The starting design is a 63-residue minibinder that lays its second and third helices against a largely helical surface of its target, BTB domain containing 19. All structures and effects described here are computed, from predicted complexes scored at the interface, and none is measured.

Target sequence: QAAVTYGQADLQQHCLAFIESCTAVRTRGFHELSDTVLARVLRSDRLAVDELDLVQAVREWAHVSSAVLGRPVPEVAALPVRELRLPLLAPSELATLESHNQRDLLIPVESIAAAWRSHALRRGSGVPPQLCRPRRGTRPRDHHRHLDPHAK

Starting binder: MSAKEIAKKILEEPSEEERIKKLSARFESLEERRERAESGEEEEEIEEEMFLFATRPLNYLLS

The two are predicted to dock like this:
Amino acid sequence: QAAVTYGQADLQQHCLAFIESCTAVRTRGFHELSDTVLARVLRSDRLAVDELDLVQAVREWAHVSSAVLGRPVPEVAALPVRELRLPLLAPSELATLESHNQRDLLIPVESIAAAWRSHALRRGSGVPPQLCRPRRGTRPRDHHRHLDPHAK
Amino acid sequence: MSAKEIAKKILEEPSEEERIKKLSARFESLEERRERAESGEEEEEIEEEMFLFATRPLNYLLS
Repeated sequence: QAAVTYGQADLQQHCLAFIESCTAVRTRGFHELSDTVLARVLRSDRLAVDELDLVQAVREWAHVSSAVLGRPVPEVAALPVRELRLPLLAPSELATLESHNQRDLLIPVESIAAAWRSHALRRGSGVPPQLCRPRRGTRPRDHHRHLDPHAK
Repeated sequence: MSAKEIAKKILEEPSEEERIKKLSARFESLEERRERAESGEEEEEIEEEMFLFATRPLNYLLS
């Protein structure tokens, strides 16, 4: 069990800030992150990458990890995919994702269903609030106005 | 010396204070190089190096 101390916490913040400023998430260095670290990075609202591009980056990461570890894609991706903010995707983007998901089962059906429910109900109900928050790199979509409780 | 080898060597420092100091200095150097990049291609090369450098510290510190 890793204990977070005062000095280690500062270094963790610096390393995260360093990565948060990058947009090249489809590189070898990104693919070498562990599932736990990738999930922690994906919790950041400050990532400079749009969610559609993050979905693709996580897919690539998962296929590389699967090949290296000899484990199925859904198994290696279980932790990071929980942090993908699918409600931020436009309906057409979510539909395309759902079609591609048939091939590798990257994302649990429940997560895709929750994102569709969010669209249908025109609010973020049924998902953790963090998954409805835009990141620094999130390109705007029309439906984002119903996910932000302060947007009118 | 490759970005990954530099990171590995820094993490082998026995002093946490020295590890933080050396990692921070290298981060700052890479960030300055990125700011001075003259093209998107140069920026991507520097960011590749940034990821390769940070991978081992991130895996160690955040796991």

On the binder's second helix, I20, L23 and F27 cover the target's G7, L11, H14, C15 and F18. On the third, F51 lies among the target's I19, C22, V25, G29 and F30, and L58 meets its C15, L16, I19 and V37. The first helix contributes a salt bridge from K4 to the target's E32. Each step alters the parent sequence, the best design so far, and residues belong to the binder unless assigned to the target.

The first step makes the replacements E48W and F51Y, and computed binding goes down. In the parent, E48 rests on the target's T27 and F51 occupies a mostly nonpolar patch. The variant has no reliable pose, so crowding by the indole or burial of the tyrosine hydroxyl is only a conjecture.

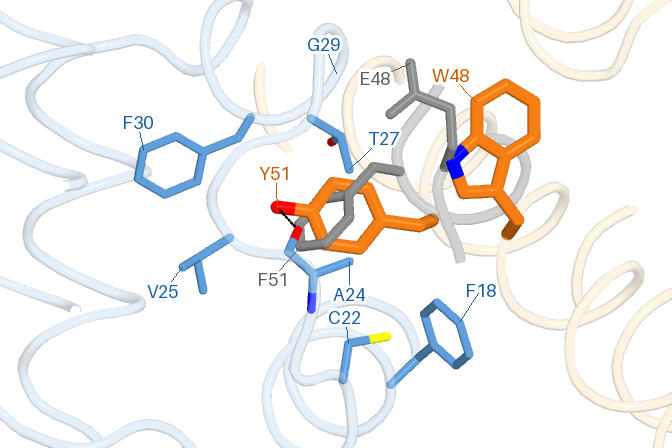
F51Y and E48W near the target's F18, C22, T27 and F30, with old side chains gray, new ones orange and target residues blue. These views use one predicted model apiece and draw its polar contacts as dashes; the text follows the consensus of the predictions, so the two can differ.

E47W with L62F is inferior by the score. E47 hydrogen-bonds to the target's T23 and A24, while L62 touches its Q12, V37 and R40. Aromatic rings may fit these sites poorly, but the predicted complex is too uncertain to tell.

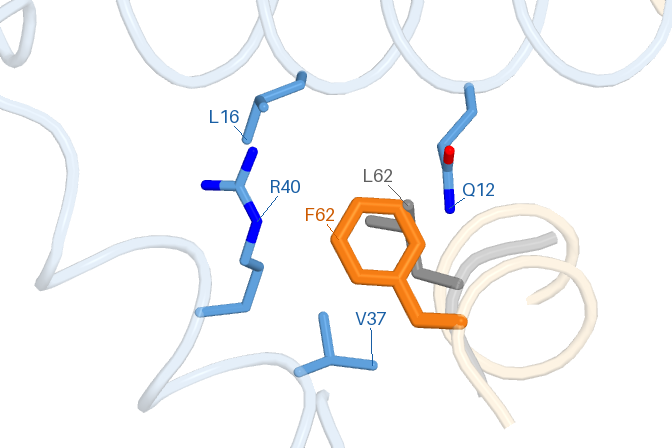
L62F beside the target's Q12, L16, V37 and R40.

Combining I20P, E48L and A54T sends computed binding sharply down. Originally I20 contacts the target's G7 and L11, E48 its T27, and A54 its F18 and I19. No trustworthy pose emerges; proline may disrupt the second helix, and branched threonine may crowd the alanine site.

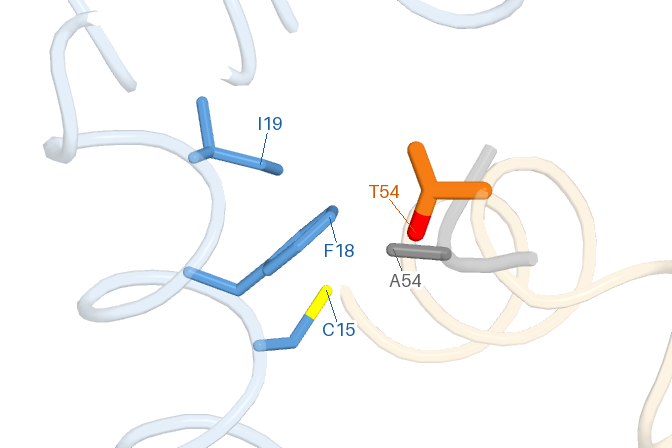
A54T beside the target's C15, F18 and I19.

The set L52E, T55Y and L61T is computed to be unfavorable. The parent's L52 lies against the target's R28 and G29, T55 against its E32, and L61 against its L11 and Q12. The new side chains cannot be placed with confidence, and the starting design remains the parent.

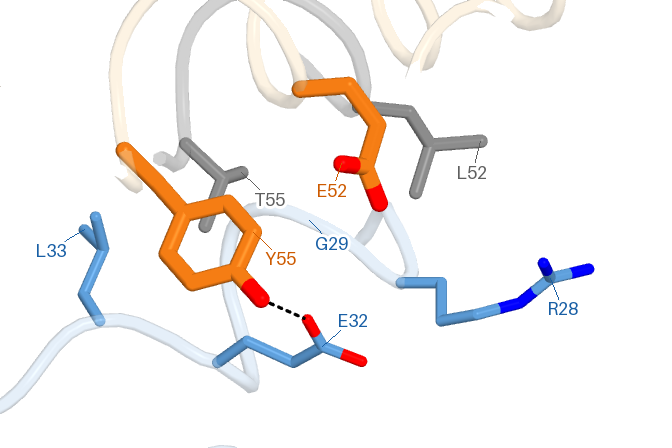
T55Y and L52E near the target's R28, G29, E32 and L33.

With F51M, A54S and T55V, computed binding goes up. M51 keeps the target's I19, G29 and F30, exchanging its C22 and V25 for F18. Residue 54 shifts from the target's F18 and I19 to C15, and V55 stays against its E32. The second helix gains contact with the target's V4, while L30 and E31 leave the target's F18. Flexible methionine may adapt better to the patch than a rigid ring, but the effects cannot be separated. All three replacements are carried forward.

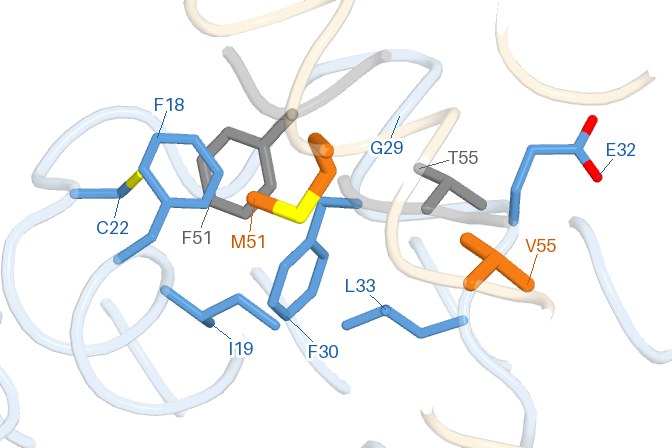
F51M and T55V near the target's F18, I19, F30 and E32.

R56Q together with S63N is far superior by the score, and both enter the parent sequence. Residue 56 has no lasting target contact in either form, and N63 merely grazes the target's T36, where serine had no steady partner. Elsewhere M51 gains the target's C22 and P57 its L11. The helix may seat better, though the replaced residues' own contacts do not explain so large a gain.

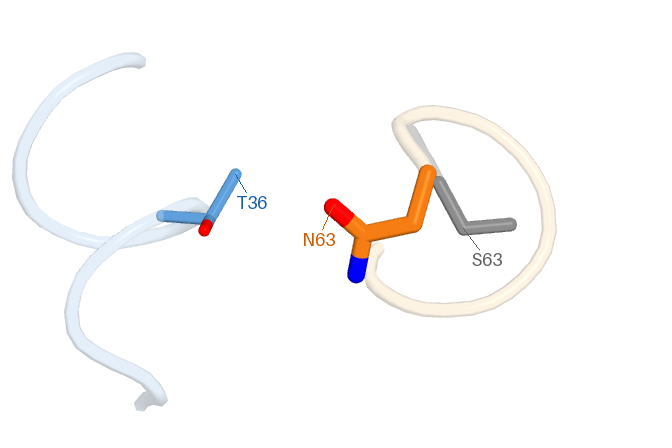
S63N beside the target's T36.

The next step, R19K with E28R, is computed to be favorable, and the pair is kept. Neither position steadily touches the target before or after, so contacts leave the gain unexplained.

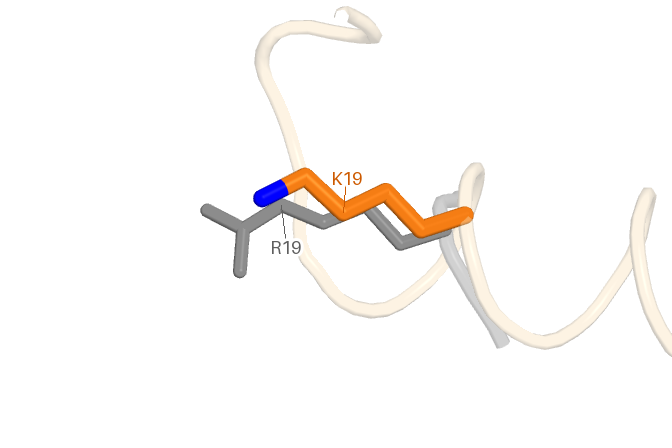
R19K, with no target residue close enough to be drawn.

E16A with L52E leaves computed binding about level. Alanine gives up contact with the target's V4 and a hydrogen bond to its Q8. Where L52 rests on the target's G29, E52 only brushes that residue and the neighboring R28, and E48 loses hydrogen bonds to the target's T27 and G29. The contacts reveal no clear compensation for these losses. The parent stands.

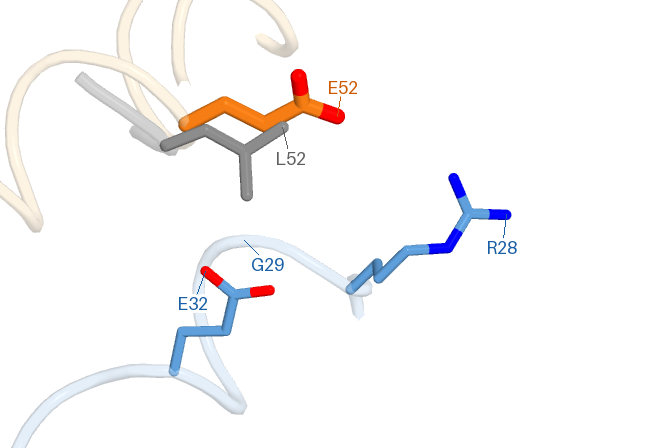
L52E near the target's R28, G29 and E32.

F27Y, E48N and L58M together are far inferior by the score. Y27 retains the target's H14, C15 and F18, and N48 still hydrogen-bonds to the target backbone, though no longer to its T27. M58 keeps the target's C15 and V37 but trades its Q12 and L16 for I19. Meanwhile M51 leaves the target's F18 and P57 its L11. Leucine's branched shape may help seat the third helix, although any of the replacements could contribute.

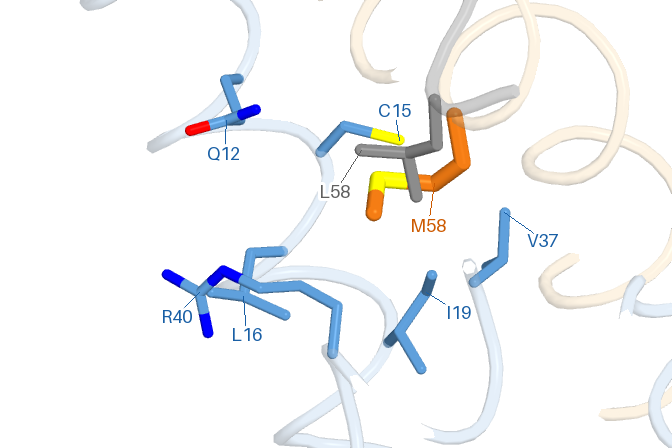
L58M among the target's Q12, C15, L16, I19 and V37.

Computed binding goes steeply down with E48F, M51L and L61S. Phenylalanine cannot make the side-chain hydrogen bonds of E48, leucine has less reach than M51, and serine offers little of the surface that L61 lays on the target's Q8, L11 and Q12. These explanations are tentative, since the variant finds no dependable pose.

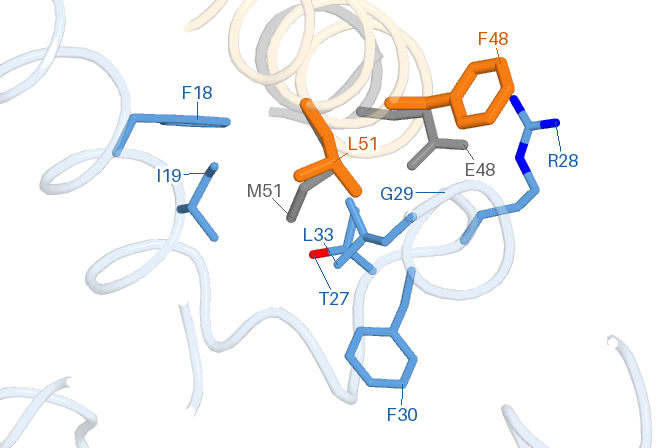
M51L and E48F near the target's F18, I19, T27, G29 and F30.

I20V alone makes little difference to the score and is not adopted. Valine touches the target's G7 and Q8 just as isoleucine does, suggesting that the extra carbon is dispensable.

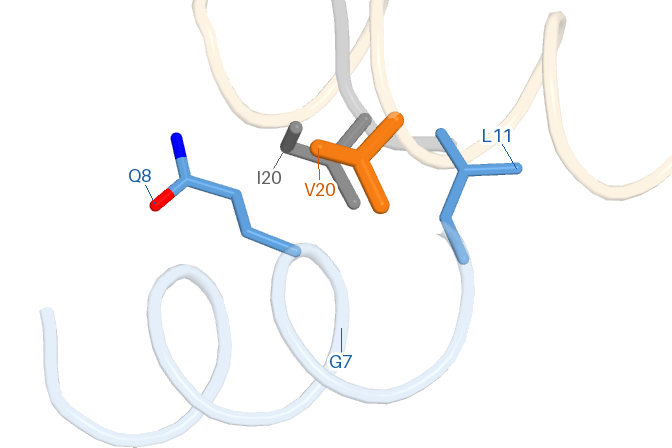
I20V beside the target's G7, Q8 and L11.

The pair F27I and L62N is computed to be strongly unfavorable. The ring of F27 spans the target's H14, C15 and F18, whereas isoleucine only skims its L11 and C15. N62 holds the target's V37 but lets go of its Q12 and R40, and E48 loses its hydrogen bonds. Reduced nonpolar packing at either replaced site is a plausible cause.

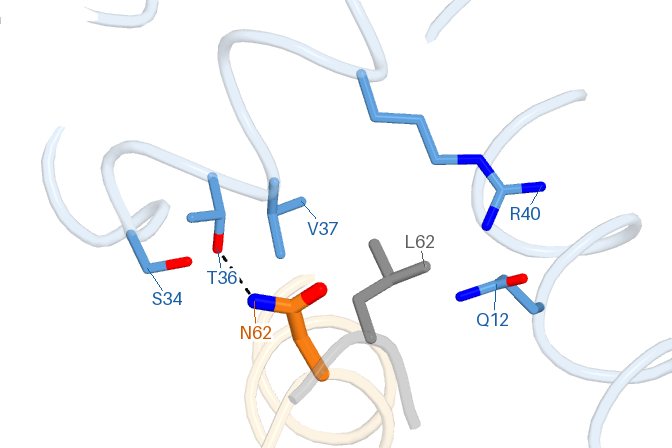
L62N near the target's Q12, V37 and R40.

With E47Q, computed binding holds steady and the parent is retained. Both side chains lie against the target's F18, so the charge seems to matter little here.

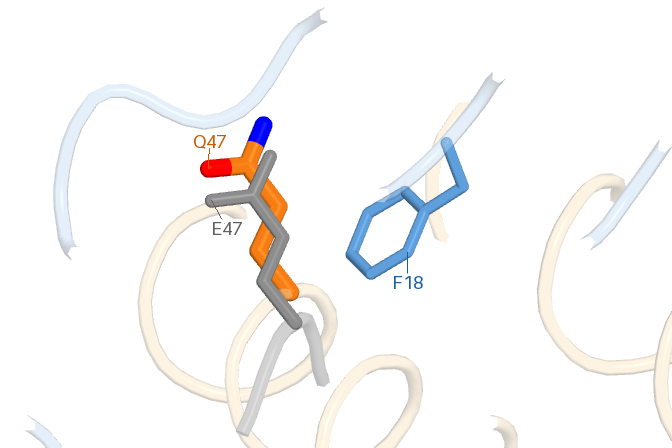
E47Q beside the target's F18.

E17D with L58P takes computed binding far down. D17 loses the target's V4, and P58 loses all of leucine's partners, the target's Q12, C15, L16 and V37. Proline also lacks the amide hydrogen that a helix uses for backbone bonding, making it the likelier cause, though it is not tested alone.

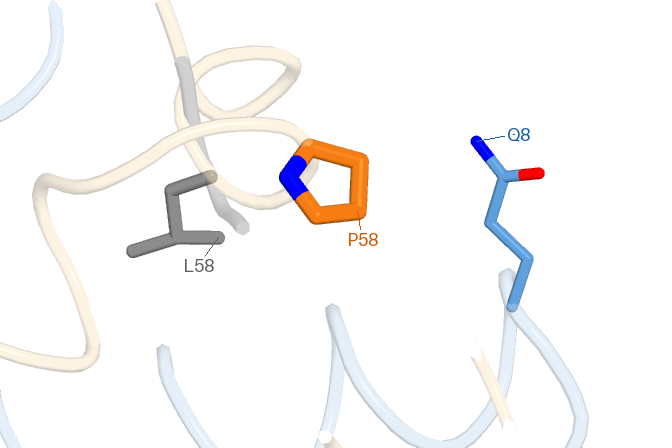
L58P with the target's Q8, the old binder laid onto the new pose.

S15T is neutral by the score and is not kept. This loop position has no persistent target contact as either serine or threonine.

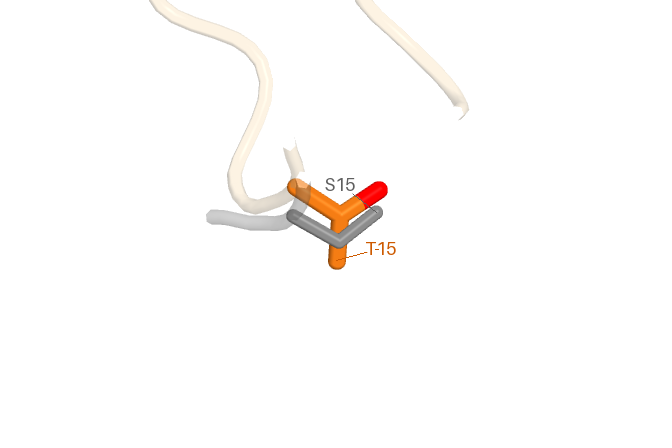
S15T, with no target residue near enough to be shown.

L52E by itself is superior by the score and joins the parent sequence. Leucine's contact with the target's G29 gives way to a salt bridge with its R28. N59 gains a hydrogen bond to the backbone of the target's E32 and contact with its L33, while E48 loses its hydrogen bonds and L62 leaves the target's R40. The charge pair and the new N59 contacts appear to outweigh these losses. The earlier neutral variant differs only by E16A, which suggests that removing E16 cancels the benefit.

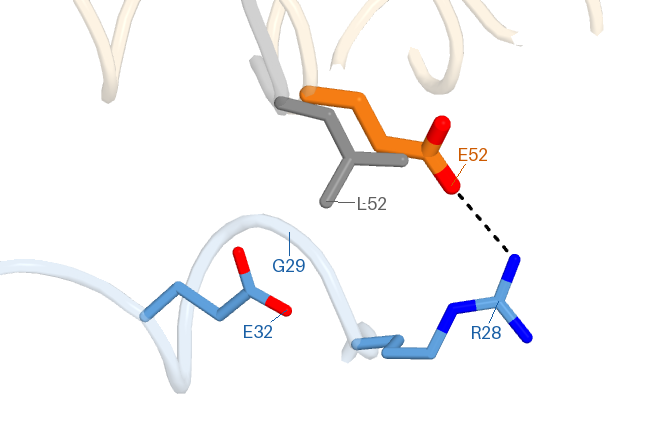
L52E with the target's R28, G29 and E32.

The best design, far superior to the start by the score and confidently modelled at the interface, carries R19K, E28R, F51M, L52E, A54S, T55V, R56Q and S63N.

Final binder: MSAKEIAKKILEEPSEEEKIKKLSARFRSLEERRERAESGEEEEEIEEEMMEFSVQPLNYLLN

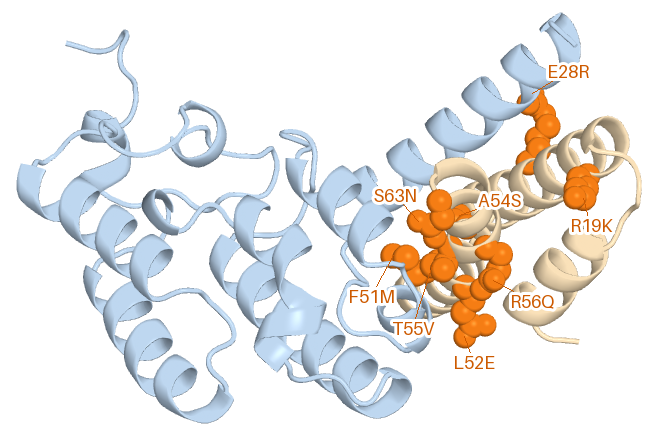
The whole final complex, target pale blue and binder pale orange, with side chains that differ from the start as orange spheres.

For this target, the predictions favor a nonpolar helical face with polar partners at its rim. The core has an aromatic ring at binder position 27 over the target's H14, C15 and F18, methionine at 51 against its F18, I19 and F30, and leucines at 58, 61 and 62 across its L11, Q12, L16 and V37. Small S54 and V55 complete this face. At the rim, glutamate at 52 pairs with the target's R28, lysine at 4 with its E32, and glutamate at 16 with its Q8, while asparagines at 59 and 63 hydrogen-bond to its S34. Q56 with N63, and K19 with R28, are favored as pairs for reasons the contacts leave open.

Position 20 tolerates valine, 47 glutamine and 15 threonine. Although the evidence comes from combined replacements, the predictions argue against proline at 20 or 58, large nonpolar groups at 48, loss of the ring at 27, and short polar side chains in place of the leucines at 61 and 62.